How can a small helical protein grip a surface where greasy side chains lie among charged and hydroxyl-bearing ones? Covering the first can mean stripping water from the others. That is the problem posed by this site on a Vps52 C-terminal domain-containing protein from seed plants. All structures and binding effects here are computed, and none is measured.

Target: MFSRPKQQTIFLINNYDMILAVLKEAGTEGGKTQLQFEELLKSNTTVFVEELLLEHFNDLIRFVKTRAGEETSSSSERPVTVNEVEPLVKDFASRWKGTIEVMHKDVITSFSNFLCGMEILKAALTQLLLYYTRLSDCIKRIGGGSALNKELVSISSIMYEIKKYSRTF

Starting 87-residue minibinder, the first lead: NDDEADRLALEAFLLMLEIESMLRRGPSEEEADEIIEAMEEYFEVFDRYIEVEGEDPDEADAKMKEVFTENPEKFEEALEELRRRRR

The two are predicted to dock like this:
């Protein structure tokens, strides 16, 4: 077991966020204790974001972390091929909007502070955009990858969809 | 008002180019926050553009990209503006 259960991470984030709100109301901003809880909140948020993405975009993320880096490394013994990435491109193109909606619902049901949840969702969707950009760049470097260019979802389309979930009033 | 709409469209397009550049560099943790800030600015500018132009958001987005990517003169104007701001 290499990571905490998702529910434990959610519990910690909710509690650290509440503690920080109490500390700020008490006028102890910038103190050593507050800084420690901010670091704990940040580290647990980072864990949650990665786990959430792995839950919903597993194959994309595994490819980017293992194969896309090898494409730019001289140590790769097996070059990345079109056949390897084509399923990733097509799967993303067909399901990305619906999956982001599922992620949104997951976040809003997990976190008691709505603004905290929206910041977490924004971080998750930004990290997703980073992973997808790595896939897109990898495809431009492989032999025959240009055949997939028309099937790639544009960065601007993803940003437009993210905008729908990041509008806080 | 055509002049305000044109200015907002240019600003949104420049922010889009900046964001794409940041994404392709493969940002560190510190640069990830910068990307989020740039996206929030892009969303605000685009909302103002839609408000002034009065168009459907999907159509406005497609139109903005068409103007700058399919018109060499407009694309060159955007690049020149980007260079000027880099000062």
């Amino acid at each position: 077991m290499f990571s905490r259960p998702k529910q434990q991470t959610i519990f910690l984030i909710n509690n650290y966020d509440m503690i920080l709100a109490v500390l700020k109301e008490a006028g102890t901003e910038g103190g050593k204790t507050q800084l420690q809880f901010e670091e704990l909140l940040k580290s647990n948020t980072t864990v949650f974001v990665e786990e959430l993405l792995l839950e919903h975009f597993n194959d994309l993320i595994r490819f980017v972390k293992t194969r896309a880096g090898e494409e730019t490394s001289s140590s790769s013994e097996r070059p990345v091929t079109v056949n390897e990435v084509e399923p990733l491109v097509k799967d993303f193109a067909s399901r990305w909007k619906g999956t982001i909606e599922v992620m949104h619902k997951d976040v809003i049901t997990s976190f008691s502070n709505f603004l905290c949840g929206m910041e977490i969702l924004k971080a998750a969707l930004t990290q997703l955009l980073l992973y997808y950009t790595r896939l897109s760049d990898c495809i431009k470097r492989i032999g025959g990858g240009s055949a997939l260019n028309k099937e790639l979802v544009s960065i601007s389309s993803i940003m437009y969809e993210i905008k729908k979930y990041s509008r806080t009033f | 008002n055509d002049d305000e709409a044109d200015r907002l469209a240019l600003e949104a397009f420049l922010l889009m180019l900046e964001i794409e550049s940041m994404l392709r560099r493969g940002p560190s943790e510190e640069e990830a926050d910068e990307i989020i800030e740039a996206m929030e600015e892009y969303f605000e500018v685009f909302d103002r553009y839609i408000e002034v132009e009065g168009e459907d958001p999907d159509e406005a987005d497609a139109k903005m990209k068409e103007v700058f990517t399919e018109n060499p003169e407009k694309f060159e104007e955007a690049l020149e503006e980007l260079r000027r701001r880099r000062r």

Every mutation is in the binder, and each mutant is compared with the current lead.

## Mutant 1

Arg24 forms a salt bridge with target Asp137 near the like-charged Lys140, and Tyr42 rests on target Met159. What follows from Arg24 to Asn and Tyr42 to Phe?

Predicted affinity falls. Phe42 keeps its contact, but Asn24 only grazes Asp137, and binder Met16 and Ile36 each lose a contact. The missing salt bridge may contribute.

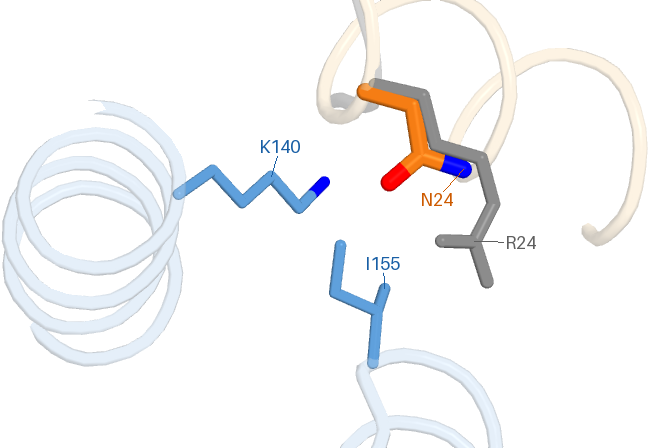
Arg24 to Asn near target Lys140 and Ile155, with the old binder laid onto the new pose (old side chain gray, new orange, target blue). In every panel, a dashed line is a polar contact in that particular model; some don't hold up in repeat predictions, and the text doesn't count them.

## Mutant 2

Ala12 and Ile50 have no steady target contact, while Arg24 pairs with target Asp137. How do Ala12 to Ser, Arg24 to Ile and Ile50 to Glu fare?

The predicted loss is large, and no reliable pose emerges. The two polar replacements might disturb the binder's own core, but no single cause is isolated.

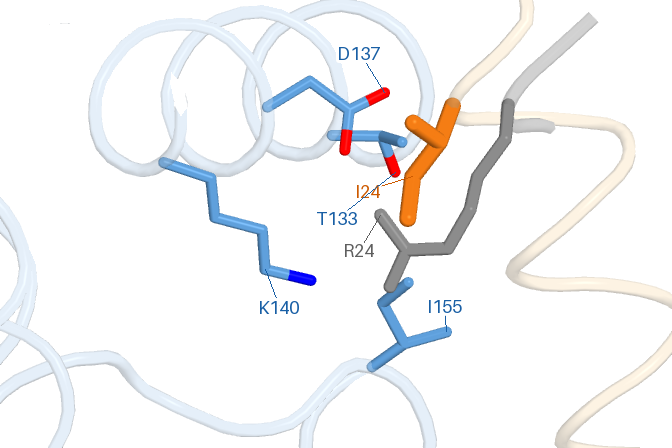
Arg24 to Ile, laid onto the earlier pose, with target Thr133, Asp137, Lys140 and Ile155.

## Mutant 3

In the second helix, Ile35 brushes target Thr126 and Ile36 leans on target Lys122. What about Ile35 to Pro and Ile36 to Val?

The mutant ranks worse. Val36 meets Thr126 instead, and binder Glu29 loses its salt bridge to target Lys42. Proline lacks a backbone NH and may distort the helix.

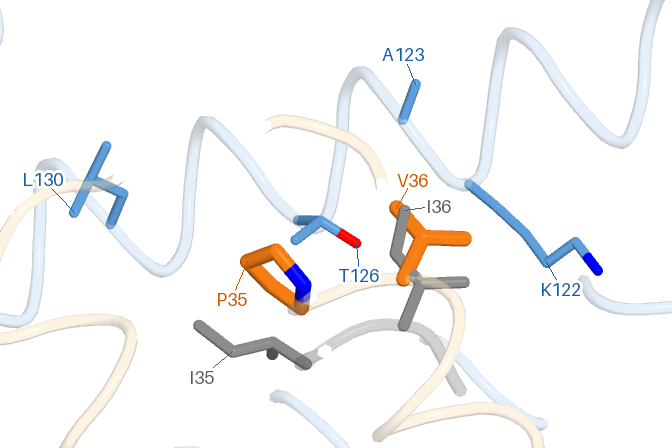
Ile35 to Pro and Ile36 to Val near target Lys122, Ala123, Thr126 and Leu130.

## Mutant 4

Met16 touches target Ser156 and Met159, and Leu23 nestles among target Leu129, Leu130, Thr133 and Ile155. What do Met16 to Val and Leu23 to Tyr do?

Predicted affinity falls sharply, leaving the pose uncertain. Tyrosine may be too bulky or polar for this largely greasy patch, though valine could share the blame.

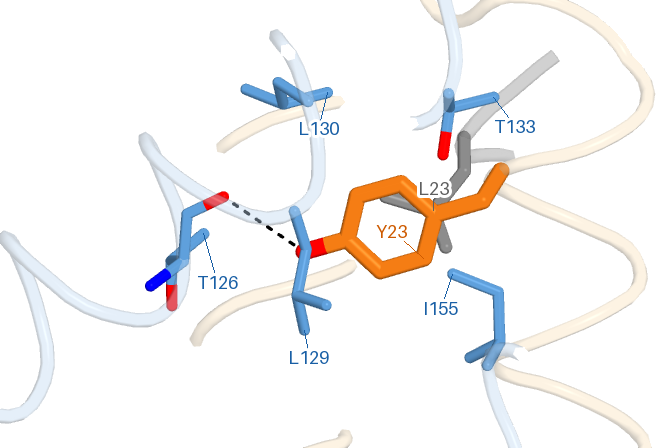
Leu23 to Tyr among target Thr126, Leu129, Leu130, Thr133 and Ile155.

## Mutant 5

Glu20, Glu40 and Phe46 meet target Ile155, Lys122 (by a salt bridge) and Tyr160, respectively. What comes of Glu20 to Lys, Glu40 to Asp and Phe46 to His?

The predicted effect is negative. Without a dependable pose, the charge reversal, shorter acid and more polar ring all remain suspects.

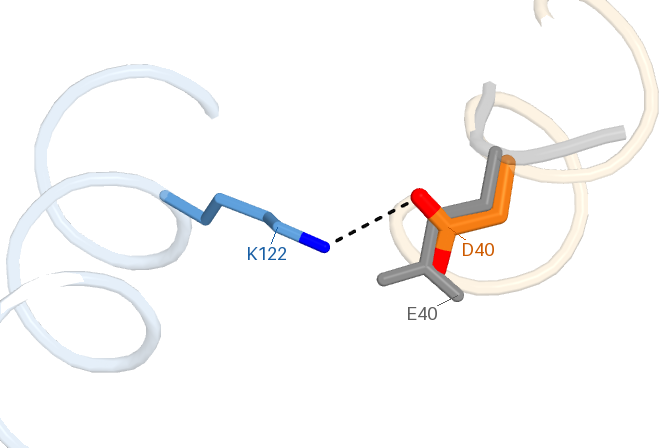
Glu40 to Asp beside target Lys122.

## Mutant 6

Arg24 and Glu40 form salt bridges with target Asp137 and Lys122. How does the binder take Arg24 to Asn with Glu40 to Lys?

It is predicted to bind far more weakly and has no trustworthy placement. Neither ion pair can survive, and the new lysine may repel Lys122.

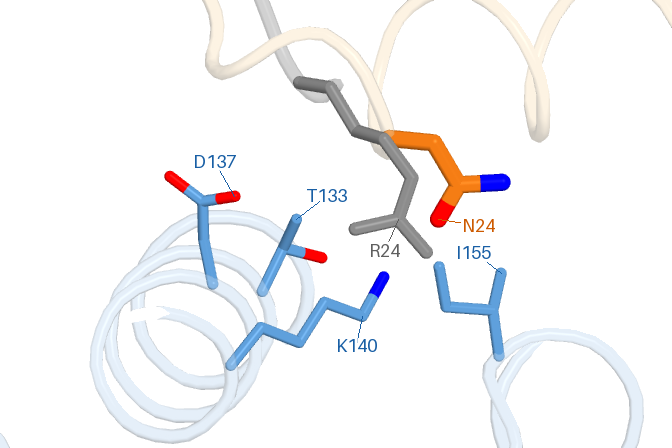
Arg24 to Asn near target Thr133, Asp137, Lys140 and Ile155.

## Mutant 7

Ile35 skims target Thr126, and Pro57, in the third helix, touches target Tyr160. What happens with Ile35 to Leu and Pro57 to Phe?

Predicted affinity rises, and this becomes the current lead. Leu35 remains marginal, while Phe57 spreads over target Ser156, Ser157 and Tyr160, although binder Phe46 loses Tyr160. The ring's wider coverage is a plausible reason.

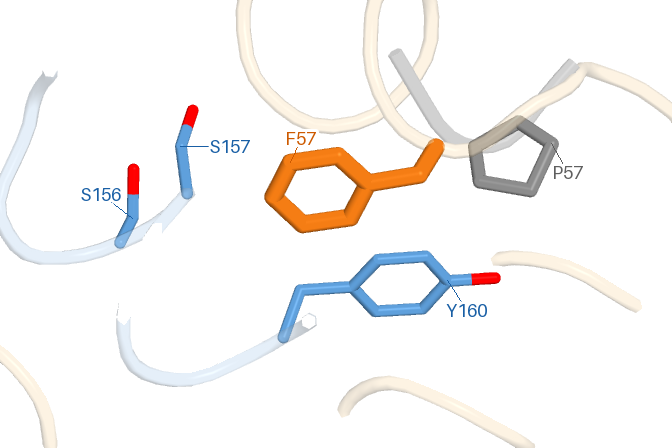
Pro57 to Phe with target Ser156, Ser157 and Tyr160, the old binder laid onto the new pose.

## Mutant 8

Met16 touches target Ser156 and Met159, Ile36 meets target Lys122, and Phe68 has no steady partner. How do Met16 to Leu, Ile36 to Tyr and Phe68 to Met rank?

They rank better, and all three carry forward. Leu16 keeps only Ser156, Met68 makes no lasting contact, and Tyr36 spans Lys122 and target Thr126. Its ring may suit the lysine's hydrocarbon stem.

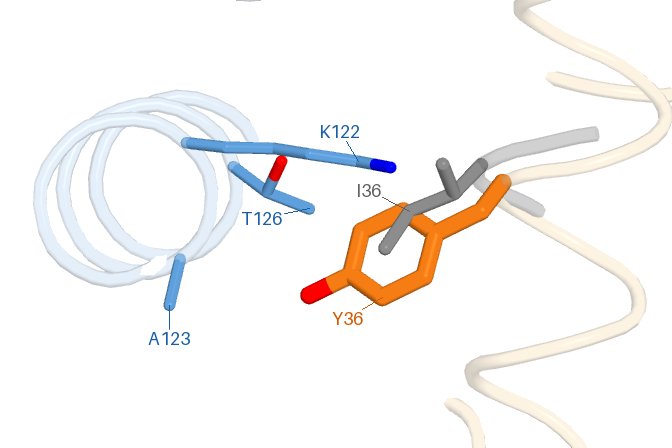
Ile36 to Tyr near target Lys122, Ala123 and Thr126.

## Mutant 9

Leu23 lies against target Leu129, Leu130 and Thr133, and Lys65 hydrogen-bonds to target Ser156. What is the effect of Leu23 to Glu and Lys65 to Arg?

A large predicted loss results. Arg65 keeps the hydrogen bond, but Glu23 loses Thr133 and binder Pro27 loses Leu130. Pressing a charge against two leucines is probably costly.

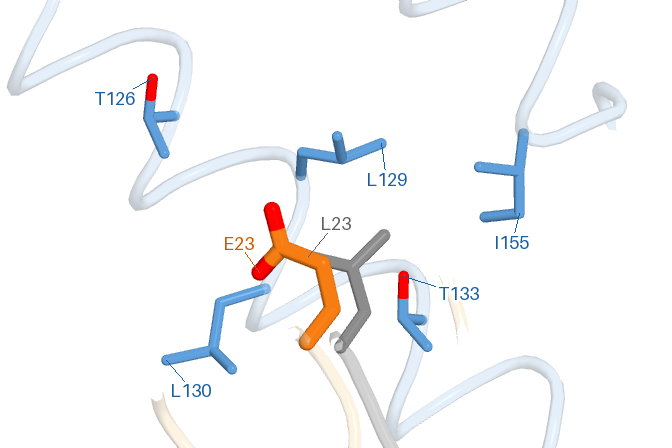
Leu23 to Glu among target Thr126, Leu129, Leu130, Thr133 and Ile155.

## Mutant 10

Leu35 grazes target Thr126, Tyr36 covers target Lys122 and Thr126, and Asp61 hydrogen-bonds to target Ser156. Where do Leu35 to Met, Tyr36 to Phe and Asp61 to Trp lead?

The mutant ranks far worse, with an unresolved pose. Losing the tyrosine hydroxyl or replacing a small polar partner with bulky tryptophan could be responsible.

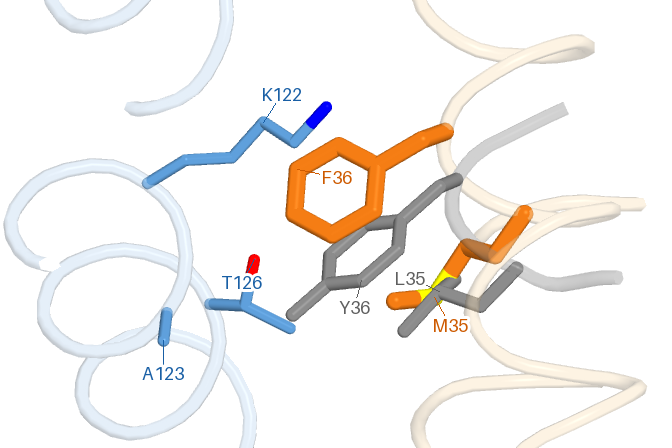
Tyr36 to Phe and Leu35 to Met near target Lys122, Ala123 and Thr126.

## Mutant 11

Leu23 meets target Leu129, Leu130 and Thr133, Tyr36 meets target Lys122 and Thr126, and Met39 meets target Met159. What about Leu23 to Lys, Tyr36 to Leu and Met39 to Ile?

The predicted effect is strongly negative, and no firm pose is found. Every replacement of Leu23 accompanies a large loss, suggesting a need for compact, nonpolar chemistry, though none is tested alone.

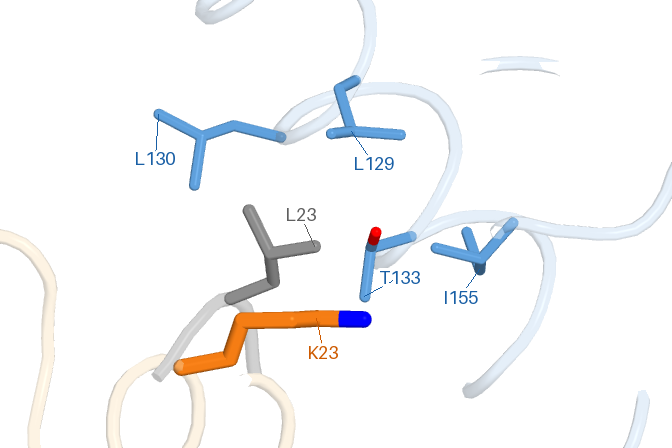
Leu23 to Lys, laid onto the earlier pose, with target Leu129, Leu130, Thr133 and Ile155.

## Mutant 12

Glu20, Arg24 and Tyr42 now rest against target Ile155, Asp137 and Met159, respectively. What follows from Glu20 to Asn, Arg24 to Tyr and Tyr42 to Ile?

Predicted affinity falls steeply. The binder cannot be placed reliably, so contacts offer no explanation.

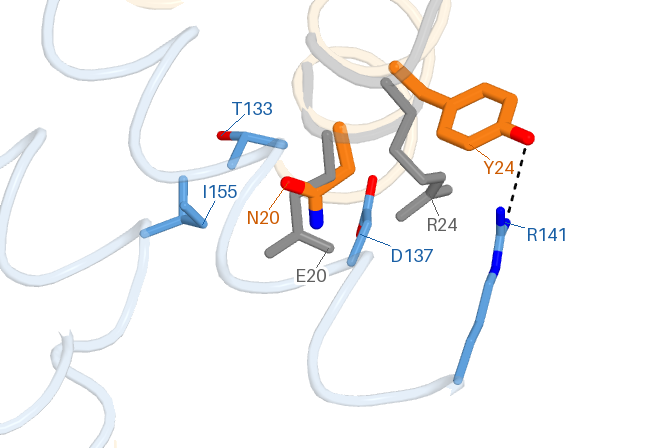
Arg24 to Tyr and Glu20 to Asn near target Thr133, Asp137, Arg141 and Ile155.

## Mutant 13

Leu16 touches target Ser156, Arg24 touches target Asp137, and Glu40 now just brushes target Arg167. How do Leu16 to Ile, Arg24 to Ile and Glu40 to Ala fare?

They bring a predicted gain and become the current lead. Ile16 keeps Ser156, Ile24 keeps Asp137, and Ala40 grazes target Phe169. Binder Leu23 and Ile24 gain backbone hydrogen bonds with target Arg134, and Tyr36 hydrogen-bonds to target Thr126, while binder Asp61 and Lys65 lose their bonds to Ser156.

The binder may seat better, with little to lose from two charges no longer in salt bridges. Ile24 also appears in mutant 2, so its value probably depends on the accompanying residues.

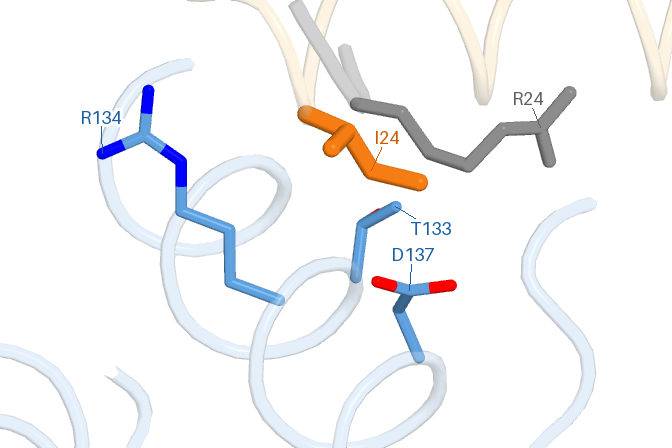
Arg24 to Ile with target Thr133, Arg134 and Asp137.

## Mutant 14

Arg25 skims target Arg134, and the terminal Arg87 has no steady contact. What do Arg25 to Lys and Arg87 to Gln do?

Predicted affinity is essentially unchanged, and the current lead stays. The contacts are also the same, as suits peripheral positions.

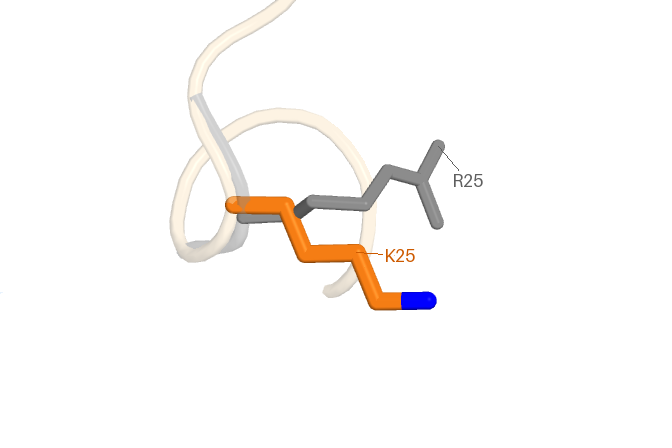
Arg25 to Lys, with no target residue close enough to draw.

## Mutant 15

Ile24 engages target Arg134 and Asp137, Met39 touches target Met159 and Phe169, and Phe57 covers target Ser156, Ser157 and Tyr160. What comes of Ile24 to Leu, Met39 to Ser and Phe57 to Tyr?

The mutant is predicted to bind more weakly. Both backbone bonds to Arg134 vanish, Ser39 loses Met159, and Tyr57 loses Ser157 while hydrogen-bonding to the Ser156 backbone. This bond and other new contacts apparently fail to compensate.

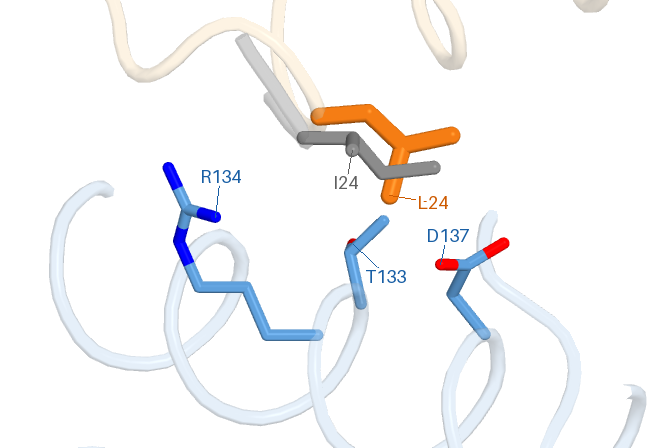
Ile24 to Leu with target Thr133, Arg134 and Asp137.

## Mutant 16

Gly26, in a loop, grazes target Arg134, and Ala40, in a helix, grazes target Phe169. What about Gly26 to Glu and Ala40 to Pro?

The predicted effect is negative. Glu26 forms a salt bridge with Arg134, while Pro40 makes no steady contact. A helix-breaking proline or the loss of a flexible glycine may outweigh the ion pair.

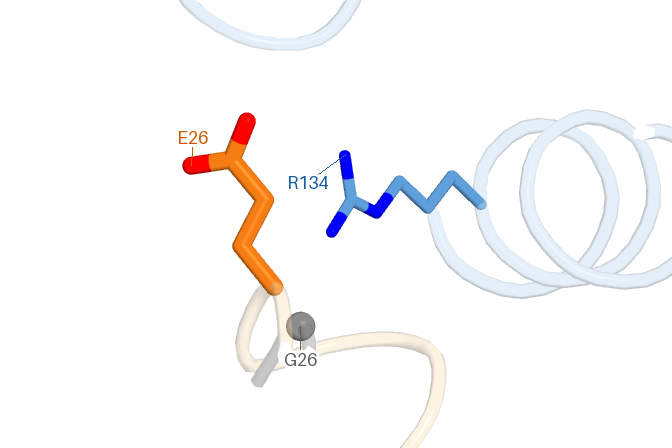
Gly26 to Glu beside target Arg134.

## The design and its site

The best design is mutant 13, which combines its mutations with those retained from mutants 7 and 8. It ranks far better than the start, with a confidently predicted interface.

Final sequence: NDDEADRLALEAFLLILEIESMLIRGPSEEEADELYEAMAEYFEVFDRYIEVEGEDFDEADAKMKEVMTENPEKFEEALEELRRRRR

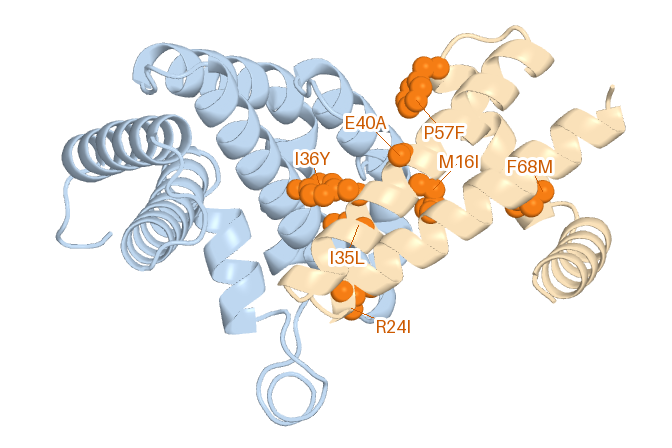
The final complex, target pale blue and binder pale orange, with side chains that differ from the start as orange spheres.

The predictions favor nonpolar cover for two target patches. Binder Leu23 fits target Leu129, Leu130 and Thr133, while binder Ile19, Met39, Tyr42, Phe43, Phe46 and Phe57 cover the area around target Met159 and Tyr160. Binder Tyr36 offers both a ring and a hydroxyl to target Thr126, and isoleucines at binder positions 16 and 24 meet target Ser156 and Asp137.

Polar links complete the modelled interface: backbone hydrogen bonds with target Arg134, and salt bridges from binder Glu29 and Asp47 to target Lys42 and Lys163. Since mutations always come in groups, individual preferences remain inferences. The predictions argue against charge or a large polar ring at binder position 23, mid-helix prolines at 35 or 40, and counting on one new salt bridge to make up for a disturbed backbone.